# Side-chain replacements in a minibinder against Peptidase S24

The target was Peptidase S24 from Actinomycetes.

Target sequence: MRVLSSDICGESTVRRSRSQRLDWDTTRVTVRARSNRRLATRVPRLGIAHVRGESMRPLLAPGDRLLIDHHGRPGPGRLVVARFADGTLAVKRAVERRSTRAGDPGWWLLSDNPAEGVDSRHRGPVAEQDVLAVVRARLWPRPSRLR

Starting binder sequence: MIRPEIRREGERYVVSFEDDLISVRFRIPASYAPLIRRRIRELIAAGRADDLFGLGSELPPSAVSGFRPHLRVEA

Modelled complex:
């Protein structure tokens, strides 16, 4: 038997829809967080990234909403979303291919704003399997195509 | 921790899955709600809760609207 929560998730939407009493709340069932690599293989091609932090200024700013392509291939000069070892997701610029210490294919990923943030200068190359998406465009606040 | 939710909005249901980095939400016709509820239960029981984020891909694309992951990314 399953119980679902009536809470609306994630987005800061003020719109409220009244849920039917058939809502099931599964909060009594502990579900552990999973590797974001699985996310890249199980979600639709396109997604939205919500930017925080300053490391990709001047091109990207906190609050930017980006169209991302989970099936896109990284390439030199492309903006990517990657999972770092601490589990965080970050947007960085792919510069060149570099093998990881384990010998796996990877990418040297850099911040556009070198005074801010943590990138491959601090953490080394990121395995290609941990590059989850390529950024295609900013959708908001100022729409523009991004490589 | 992924938190599943199904909420009725008129003739459709909104299905959502969220943890601290990722939010996935999509809408389905009410006729699909029993299938989705069963599938959520099966994945959780099988220890495959991480597959919930992609559940909308198991449905015909014509039955699913708004299916987009939202990721919080550090810059």
């Amino acid at each position: 038997m399953r119980v679902l929560s009536s809470d609306i998730c994630g987005e800061s939407t003020v719109r409220r829809s009244r849920s039917q009493r058939l809502d099931w709340d599964t909060t009594r069932v502990t579900v552990r967080a999973r590797s974001n690599r699985r996310l890249a293989t199980r979600v639709p091609r396109l997604g939205i990234a919500h930017v925080r932090g300053e490391s990709m200024r001047p091109l990207l700013a906190p609050g930017d909403r980006l169209l991302i392509d989970h099936h896109g291939r990284p390439g030199p000069g492309r903006l990517v979303v990657a999972r770092f070892a601490d589990g965080t997701l970050a947007v960085k610029r792919a510069v060149e291919r570099r093998s990881t210490r384990a010998g796996d294919p990877g990418w040297w990923l850099l911040s556009d704003n070198p005074a801010e943030g943590v990138d491959s200068r601090h953490r080394g190359p990121v395995a290609e399997q941990d590059v989850l998406a390529v950024v295609r465009a900013r959708l908001w606040p100022r729409p523009s195509r991004l490589r | 921790m992924i938190r599943p939710e199904i909420r009725r909005e008129g003739e459709r249901y909104v299905v959502s899955f969220e943890d601290d980095l990722i939010s996935v939400r999509f809408r389905i016709p009410a006729s699909y709600a029993p299938l989705i509820r069963r599938r959520i239960r099966e994945l959780i029981a099988a220890g495959r809760a991480d597959d919930l984020f992609g559940l909308g891909s198991e449905l015909p694309p014509s039955a699913v609207s708004g299916f987009r992951p939202h990721l919080r990314v550090e810059a």

All structures and effects on binding described here were computed, and none has been tested experimentally.

## Step 1: Asp50Leu and Pro69Leu

With Asp50Leu and Pro69Leu, predicted binding was far weaker than for the starting design. Binder Asp50, in the second helix, had rested against target Arg34. Pro69, in the fourth strand, had packed on target Val43, Pro44 and Gly47 and made a backbone hydrogen bond with Ile48. The variant could not be placed reliably, so either the lost acid or the lost ring could have been responsible.

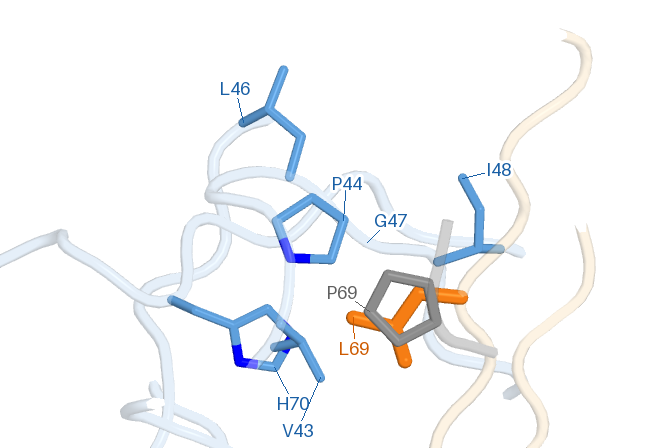
Pro69Leu overlaid on the earlier pose near target Val43, Pro44 and Ile48, with the old side chain gray, the new one orange and target residues blue. Throughout, dashed lines are the polar contacts of just the one model drawn; only those that persist from model to model count as bonds in the text.

## Step 2: Arg3Ser and Ala75Ser

Arg3Ser with Ala75Ser scored below the working design, still the starting sequence. Binder Arg3, in the first strand, had touched target Thr27. The terminal Ala75 had hydrogen-bonded through its backbone to target Arg52 and Ser55 while packing on Met56. Serine shortened one side chain and made the other polar, but the modeled pose was too uncertain to show which mattered.

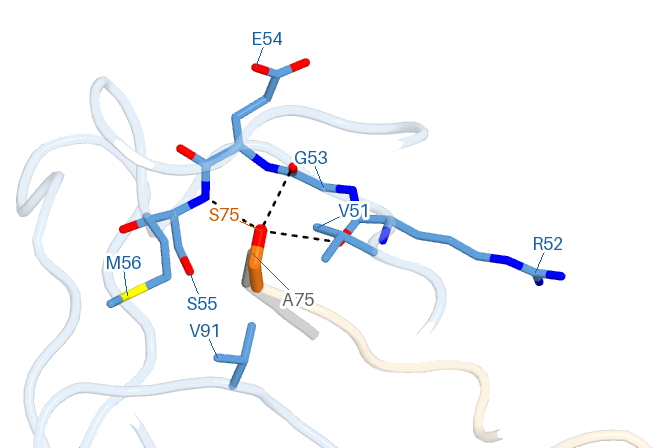
Ala75Ser with target Arg52, Ser55 and Met56.

## Step 3: Phe67Val and Ala75Thr

The pair Phe67Val and Ala75Thr underperformed in silico and gave no dependable pose. Binder Phe67, in the loop before the fourth strand, had lain against target Pro44. Valine may have been too short to replace that ring, or a branched threonine may have crowded the binder's terminus.

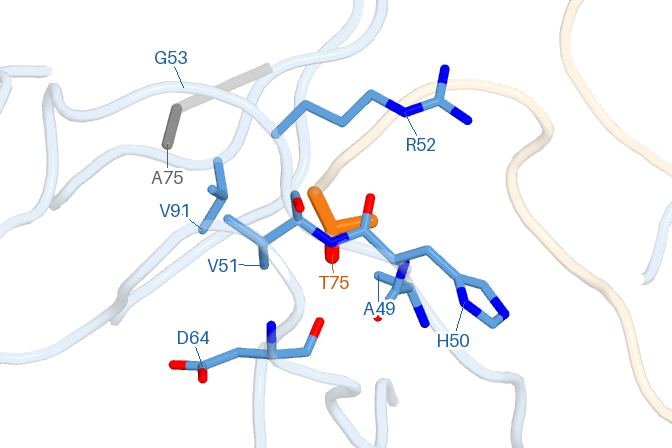
Ala75Thr overlaid on the earlier pose near target Val51, Arg52 and Gly53.

## Step 4: Ser23Gly and Ile36Leu

Predicted binding fell sharply with Ser23Gly and Ile36Leu. Neither binder position, in the third strand and first helix respectively, had touched the target consistently, and the variant's placement was uncertain. Contacts therefore offered no explanation, though glycine often destabilizes a strand and may have loosened the fold.

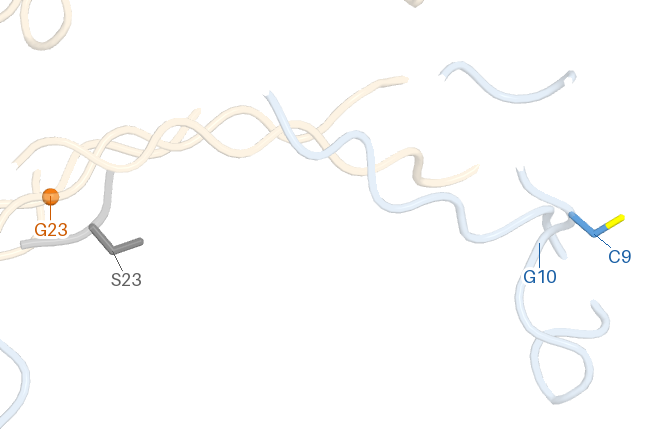
Ser23Gly with target Cys9 and Gly10.

## Step 5: Gly54Met and Pro69Glu

Gly54Met together with Pro69Glu scored far below the working design. Binder Gly54, in the second helix, had only grazed target Arg42 and Val43, and methionine added considerable bulk there. Glutamate put a charge where Pro69 had met the nonpolar target Val43 and Pro44. Either could have been disruptive, and no trustworthy pose emerged to distinguish them.

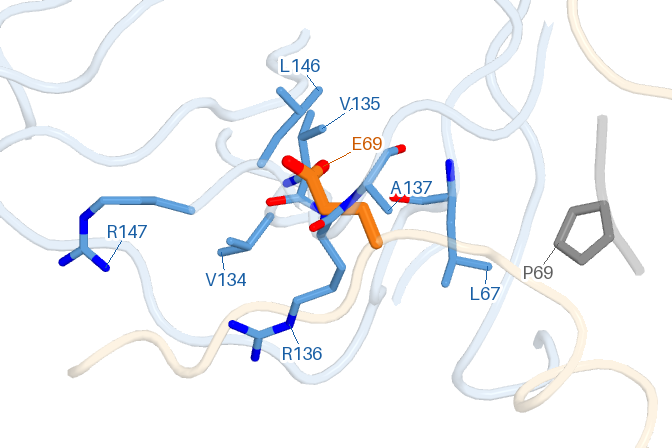
Pro69Glu overlaid on the earlier pose, with target Leu67, Val134 and Arg136 among the residues drawn.

## Step 6: Arg37Gln and Gly54Ala

Arg37Gln and Gly54Ala left predicted binding about the same and were not kept. In the binder's first helix, Gln37 packed on target Trp24 as arginine had, suggesting that this contact did not need a charge. Ala54 made firmer contact with target Arg42, but the pose shifted and binder Met1 left target Arg32.

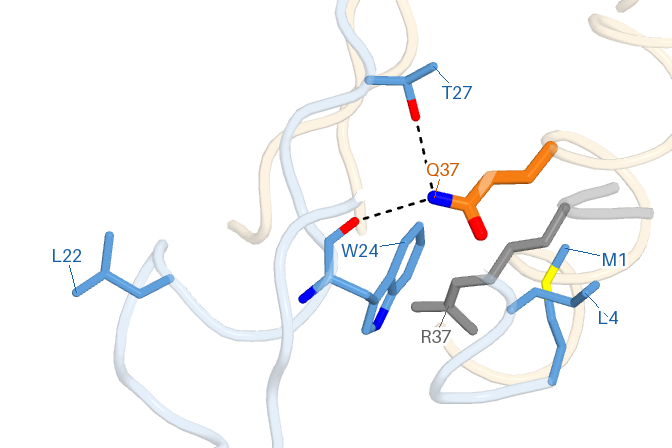
Arg37Gln with target Leu22, Trp24 and Thr27.

## Step 7: Phe67Tyr

Phe67Tyr outperformed the starting sequence in silico and became the working design. Binder Tyr67 kept the ring against target Pro44, a common pairing of aromatic and proline faces. As the pose shifted, binder Leu71 exchanged target Leu39 for Ile68, and binder Asp50 left target Arg34. The gain belonged to this single replacement, although the hydroxyl had no evident partner and the contacts did not settle why it helped.

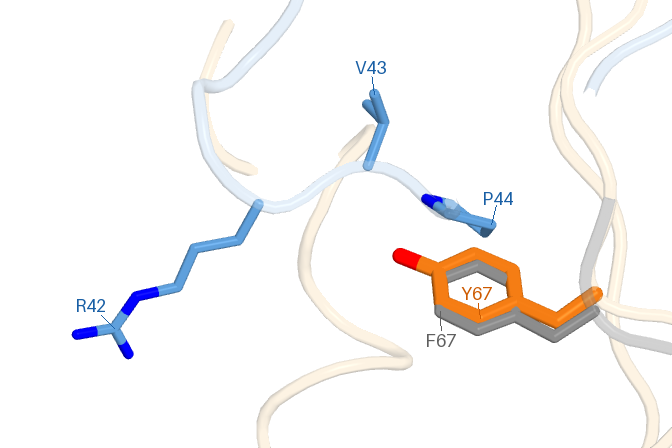
Phe67Tyr with target Arg42, Val43 and Pro44.

## Step 8: Ala46Leu

Ala46Leu scored level with the working design and was set aside. Neither residue at this position in the binder's first helix held a lasting target contact, so the larger side chain apparently had nothing to cover. In a shifted pose, binder Arg38 reached target Ser6 while binder Asp50 lost a contact with target Ser35.

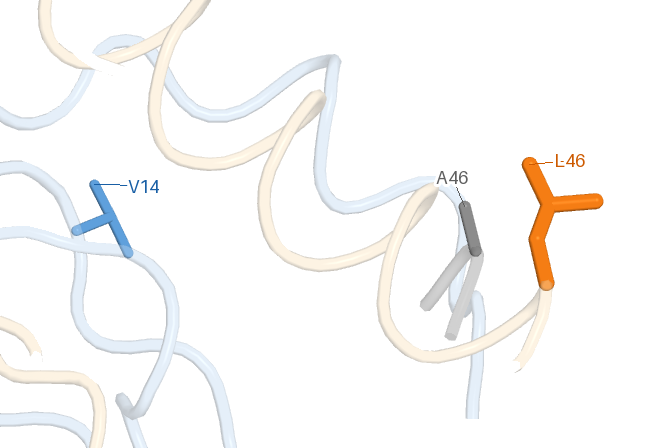
Ala46Leu with target Val14.

## Step 9: Leu21Arg and Pro69Phe

Predicted binding was stronger with Leu21Arg and Pro69Phe, and both joined Tyr67 in the working design. Binder loop residue Leu21 had packed on target Thr88 and Leu89. Arginine kept Leu89, hydrogen-bonded to the backbone of target Gly87 and packed against target Arg37 despite their like charges. Binder Phe69 preserved the contacts with target Val43, Pro44 and Ile48 and extended to target His70.

Elsewhere, binder Asp51 formed a salt bridge with target Arg38, and binder Asp50 and Glu74 met target Arg37 and Thr88, respectively. Binder Arg68 left target Ile48, and binder Leu71 left target His70. The new hydrogen bond and the broader ring were both plausible contributors, but neither was tested alone.

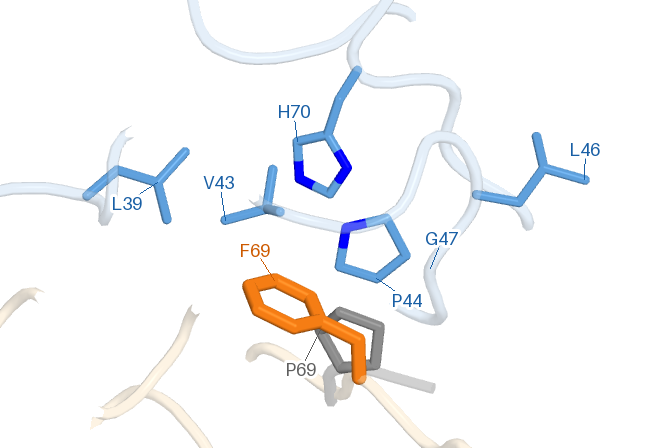
Pro69Phe with target Val43, Pro44 and His70.

## Step 10: Leu71Gln

Leu71Gln weakened predicted binding. Binder Leu71, in the fourth strand, had paired through its backbone with target Ile48 and His50 and packed on Ile68 and Leu89. Glutamine retained all of this and added target Ala49, while other binder residues gained contacts with target Trp24 and Leu22. The likely cost was burying an amide among nonpolar side chains that could not hydrogen-bond to it.

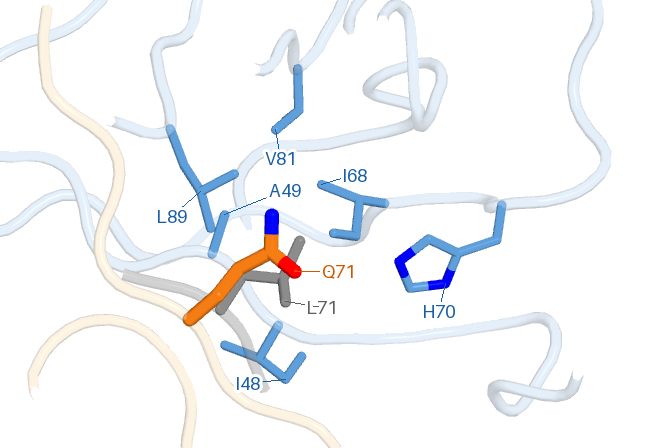
Leu71Gln with target Ala49, Ile68 and Leu89.

## Step 11: Arg7Met and Leu71Ile

Arg7Met with Leu71Ile made no appreciable difference in silico, and the working design stood. In the binder's first strand, Arg7 had brushed target Asp25, whereas methionine packed on Trp24. Binder Ile71 kept leucine's contacts and also reached target Ala49 and Val81. A branched, nonpolar side chain seemed acceptable there, but the extra packing brought the pair no net benefit.

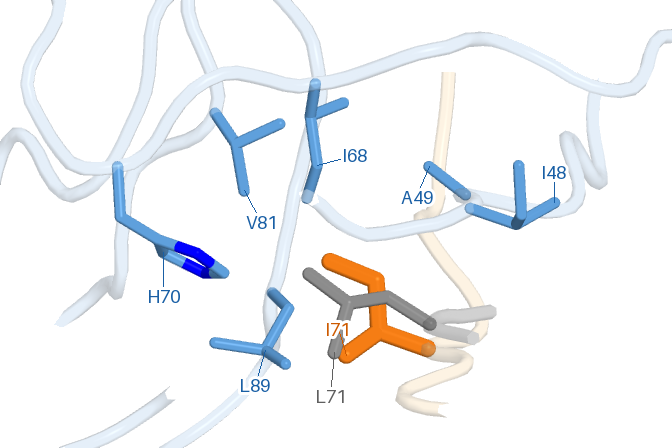
Leu71Ile with target Ala49, Ile68, Val81 and Leu89.

## Step 12: Leu71Met and Val73Pro

The variant carrying Leu71Met and Val73Pro underperformed badly in silico, with no reliable pose. Binder Val73 had sat among target Ala49, Val51, Val81, Leu89, Ala90 and Val91, its backbone bonded to His50 and Arg52. Proline lacks the amide hydrogen needed for such strand pairing, making it the likelier cause, although Met71 was not examined separately.

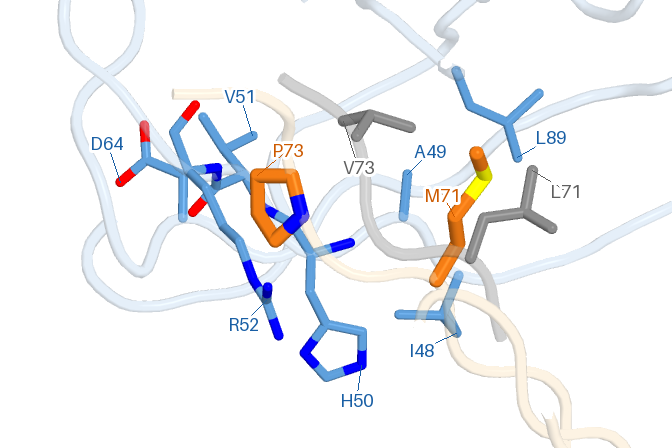
Leu71Met and Val73Pro overlaid on the earlier pose near target His50, Val51, Arg52 and Leu89.

## Step 13: Arg21Asn and His70Arg

Arg21Asn and His70Arg made predicted binding much weaker. Binder Asn21 still touched target Leu89 but lost Arg37 and the hydrogen bond to Gly87. Binder His70 had packed on target Ile48 and His50 and hydrogen-bonded to the latter, whereas arginine only skimmed them. The pose shifted, adding contacts with target Gly47 and Ala49 but detaching binder Met1 from target Arg32, Ala33 and Arg34. Both replacements removed specific interactions, so the penalty could not be assigned to one.

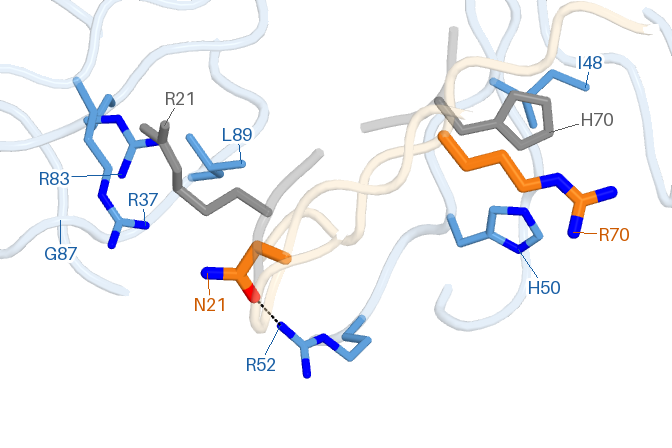
Arg21Asn and His70Arg with target Arg37, Ile48, His50, Gly87 and Leu89.

## Step 14: Arg48Glu

On its own, Arg48Glu scored far below the working design. Binder Arg48, in the second helix, had made only glancing contact with target Arg38. An acid might have seemed suited to this arginine-rich loop, yet glutamate found no stable partner. The pose moved, and binder Met1 again lost target Arg32, Ala33 and Arg34. Local contacts did not explain so large a drop, which may have reflected a role for Arg48 within the binder.

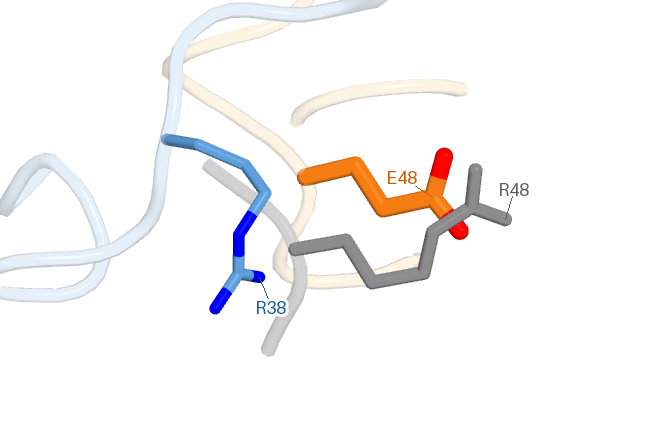
Arg48Glu with target Arg38.

## Step 15: Pro4Ile and Leu71Thr

Pro4Ile with Leu71Thr scored above the working design in predicted binding, and both were carried forward. Binder Pro4 had lain loosely near target Trp24, Val29 and Val31. Isoleucine packed on Val31 and formed a backbone hydrogen bond with it. The pairing extended along the first strand, joining binder Ile6 to target Val29 and binder Arg8 to target Thr27.

Binder Thr71 kept its backbone bonds and its contact with target Leu89 but gave up Ile68. Binder Asp51 lost its salt bridge to target Arg38, and binder Arg21 approached the like-charged target Arg83. Restoring an amide hydrogen at position 4 plausibly allowed the strand to pair, though threonine's share of the gain remained unknown.

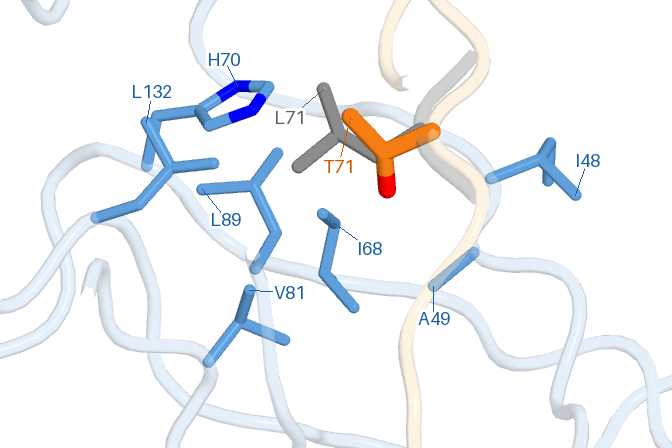
Leu71Thr with target Ile48, Ile68 and Leu89.

## Step 16: Ala49Leu and Phe69Tyr

Ala49Leu combined with Phe69Tyr gave weaker predicted binding and was dropped. Binder Ala49, in the second helix, had lightly touched target Ala33 and Arg34, while leucine packed on Val31. Binder Tyr69 reproduced phenylalanine's contacts. The pose shifted, however, costing binder Ile2 its backbone bond to target Ala33 and binder Met1 its packing on target Ala33 and Arg34. Leucine may have crowded the first strand, but a penalty from the tyrosine hydroxyl could not be excluded.

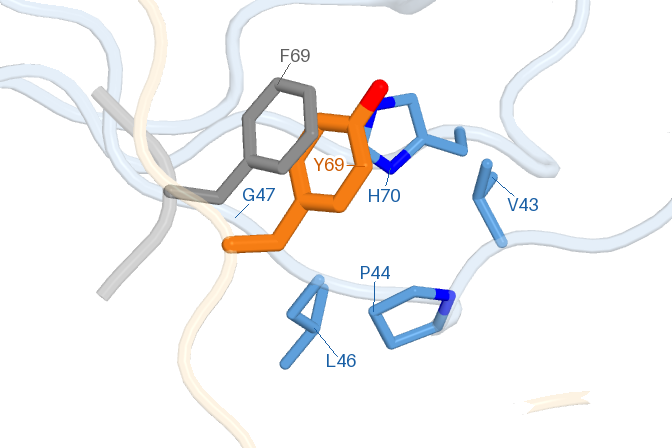
Phe69Tyr with target Val43, Pro44 and His70.

## The final design

The best design came from step 15 and carried Pro4Ile, Leu21Arg, Phe67Tyr, Pro69Phe and Leu71Thr. Its interface was modeled with confidence, and its predicted binding was far stronger than at the start.

Final binder sequence: MIRIEIRREGERYVVSFEDDRISVRFRIPASYAPLIRRRIRELIAAGRADDLFGLGSELPPSAVSGYRFHTRVEA

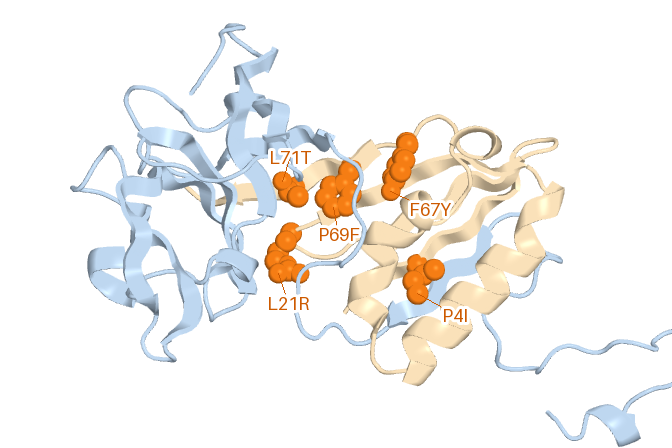
The final complex, with the target pale blue, the binder pale orange and side chains that differ from the start as orange spheres.

## What this target wants from a binder

The predictions favored backbone pairing on two fronts: the binder's first strand along target Thr27 to Ala33, and its fourth strand and terminus along target Ile48 to Ser55 and Leu89 to Val91. The favored side chains included isoleucine at binder position 4 against target Val31, and valine at 73 in the nonpolar pocket around target Val81 and Leu89. Aromatic rings suited the target's Pro44 patch, with tyrosine at 67 and phenylalanine at 69. Position 71 accommodated leucine, isoleucine or the small, branched threonine.

The best model also used polar side chains. Binder His70 bonded to target His50, and binder Arg21 reached the backbone of target Gly87. Binder Asp50 and Asp51 hydrogen-bonded to the target loop from Ser35 to Thr41, while binder Glu5 and Asp20 formed salt bridges with target Arg28 and Arg37, respectively.

The clearest replacements to avoid were glutamine at binder position 71 and glutamate at 48, each unfavorable alone. On evidence from paired replacements, the predictions also argued against proline at 4 or 73, glycine at 23, extra bulk at 49, and replacing His70 or Ala75.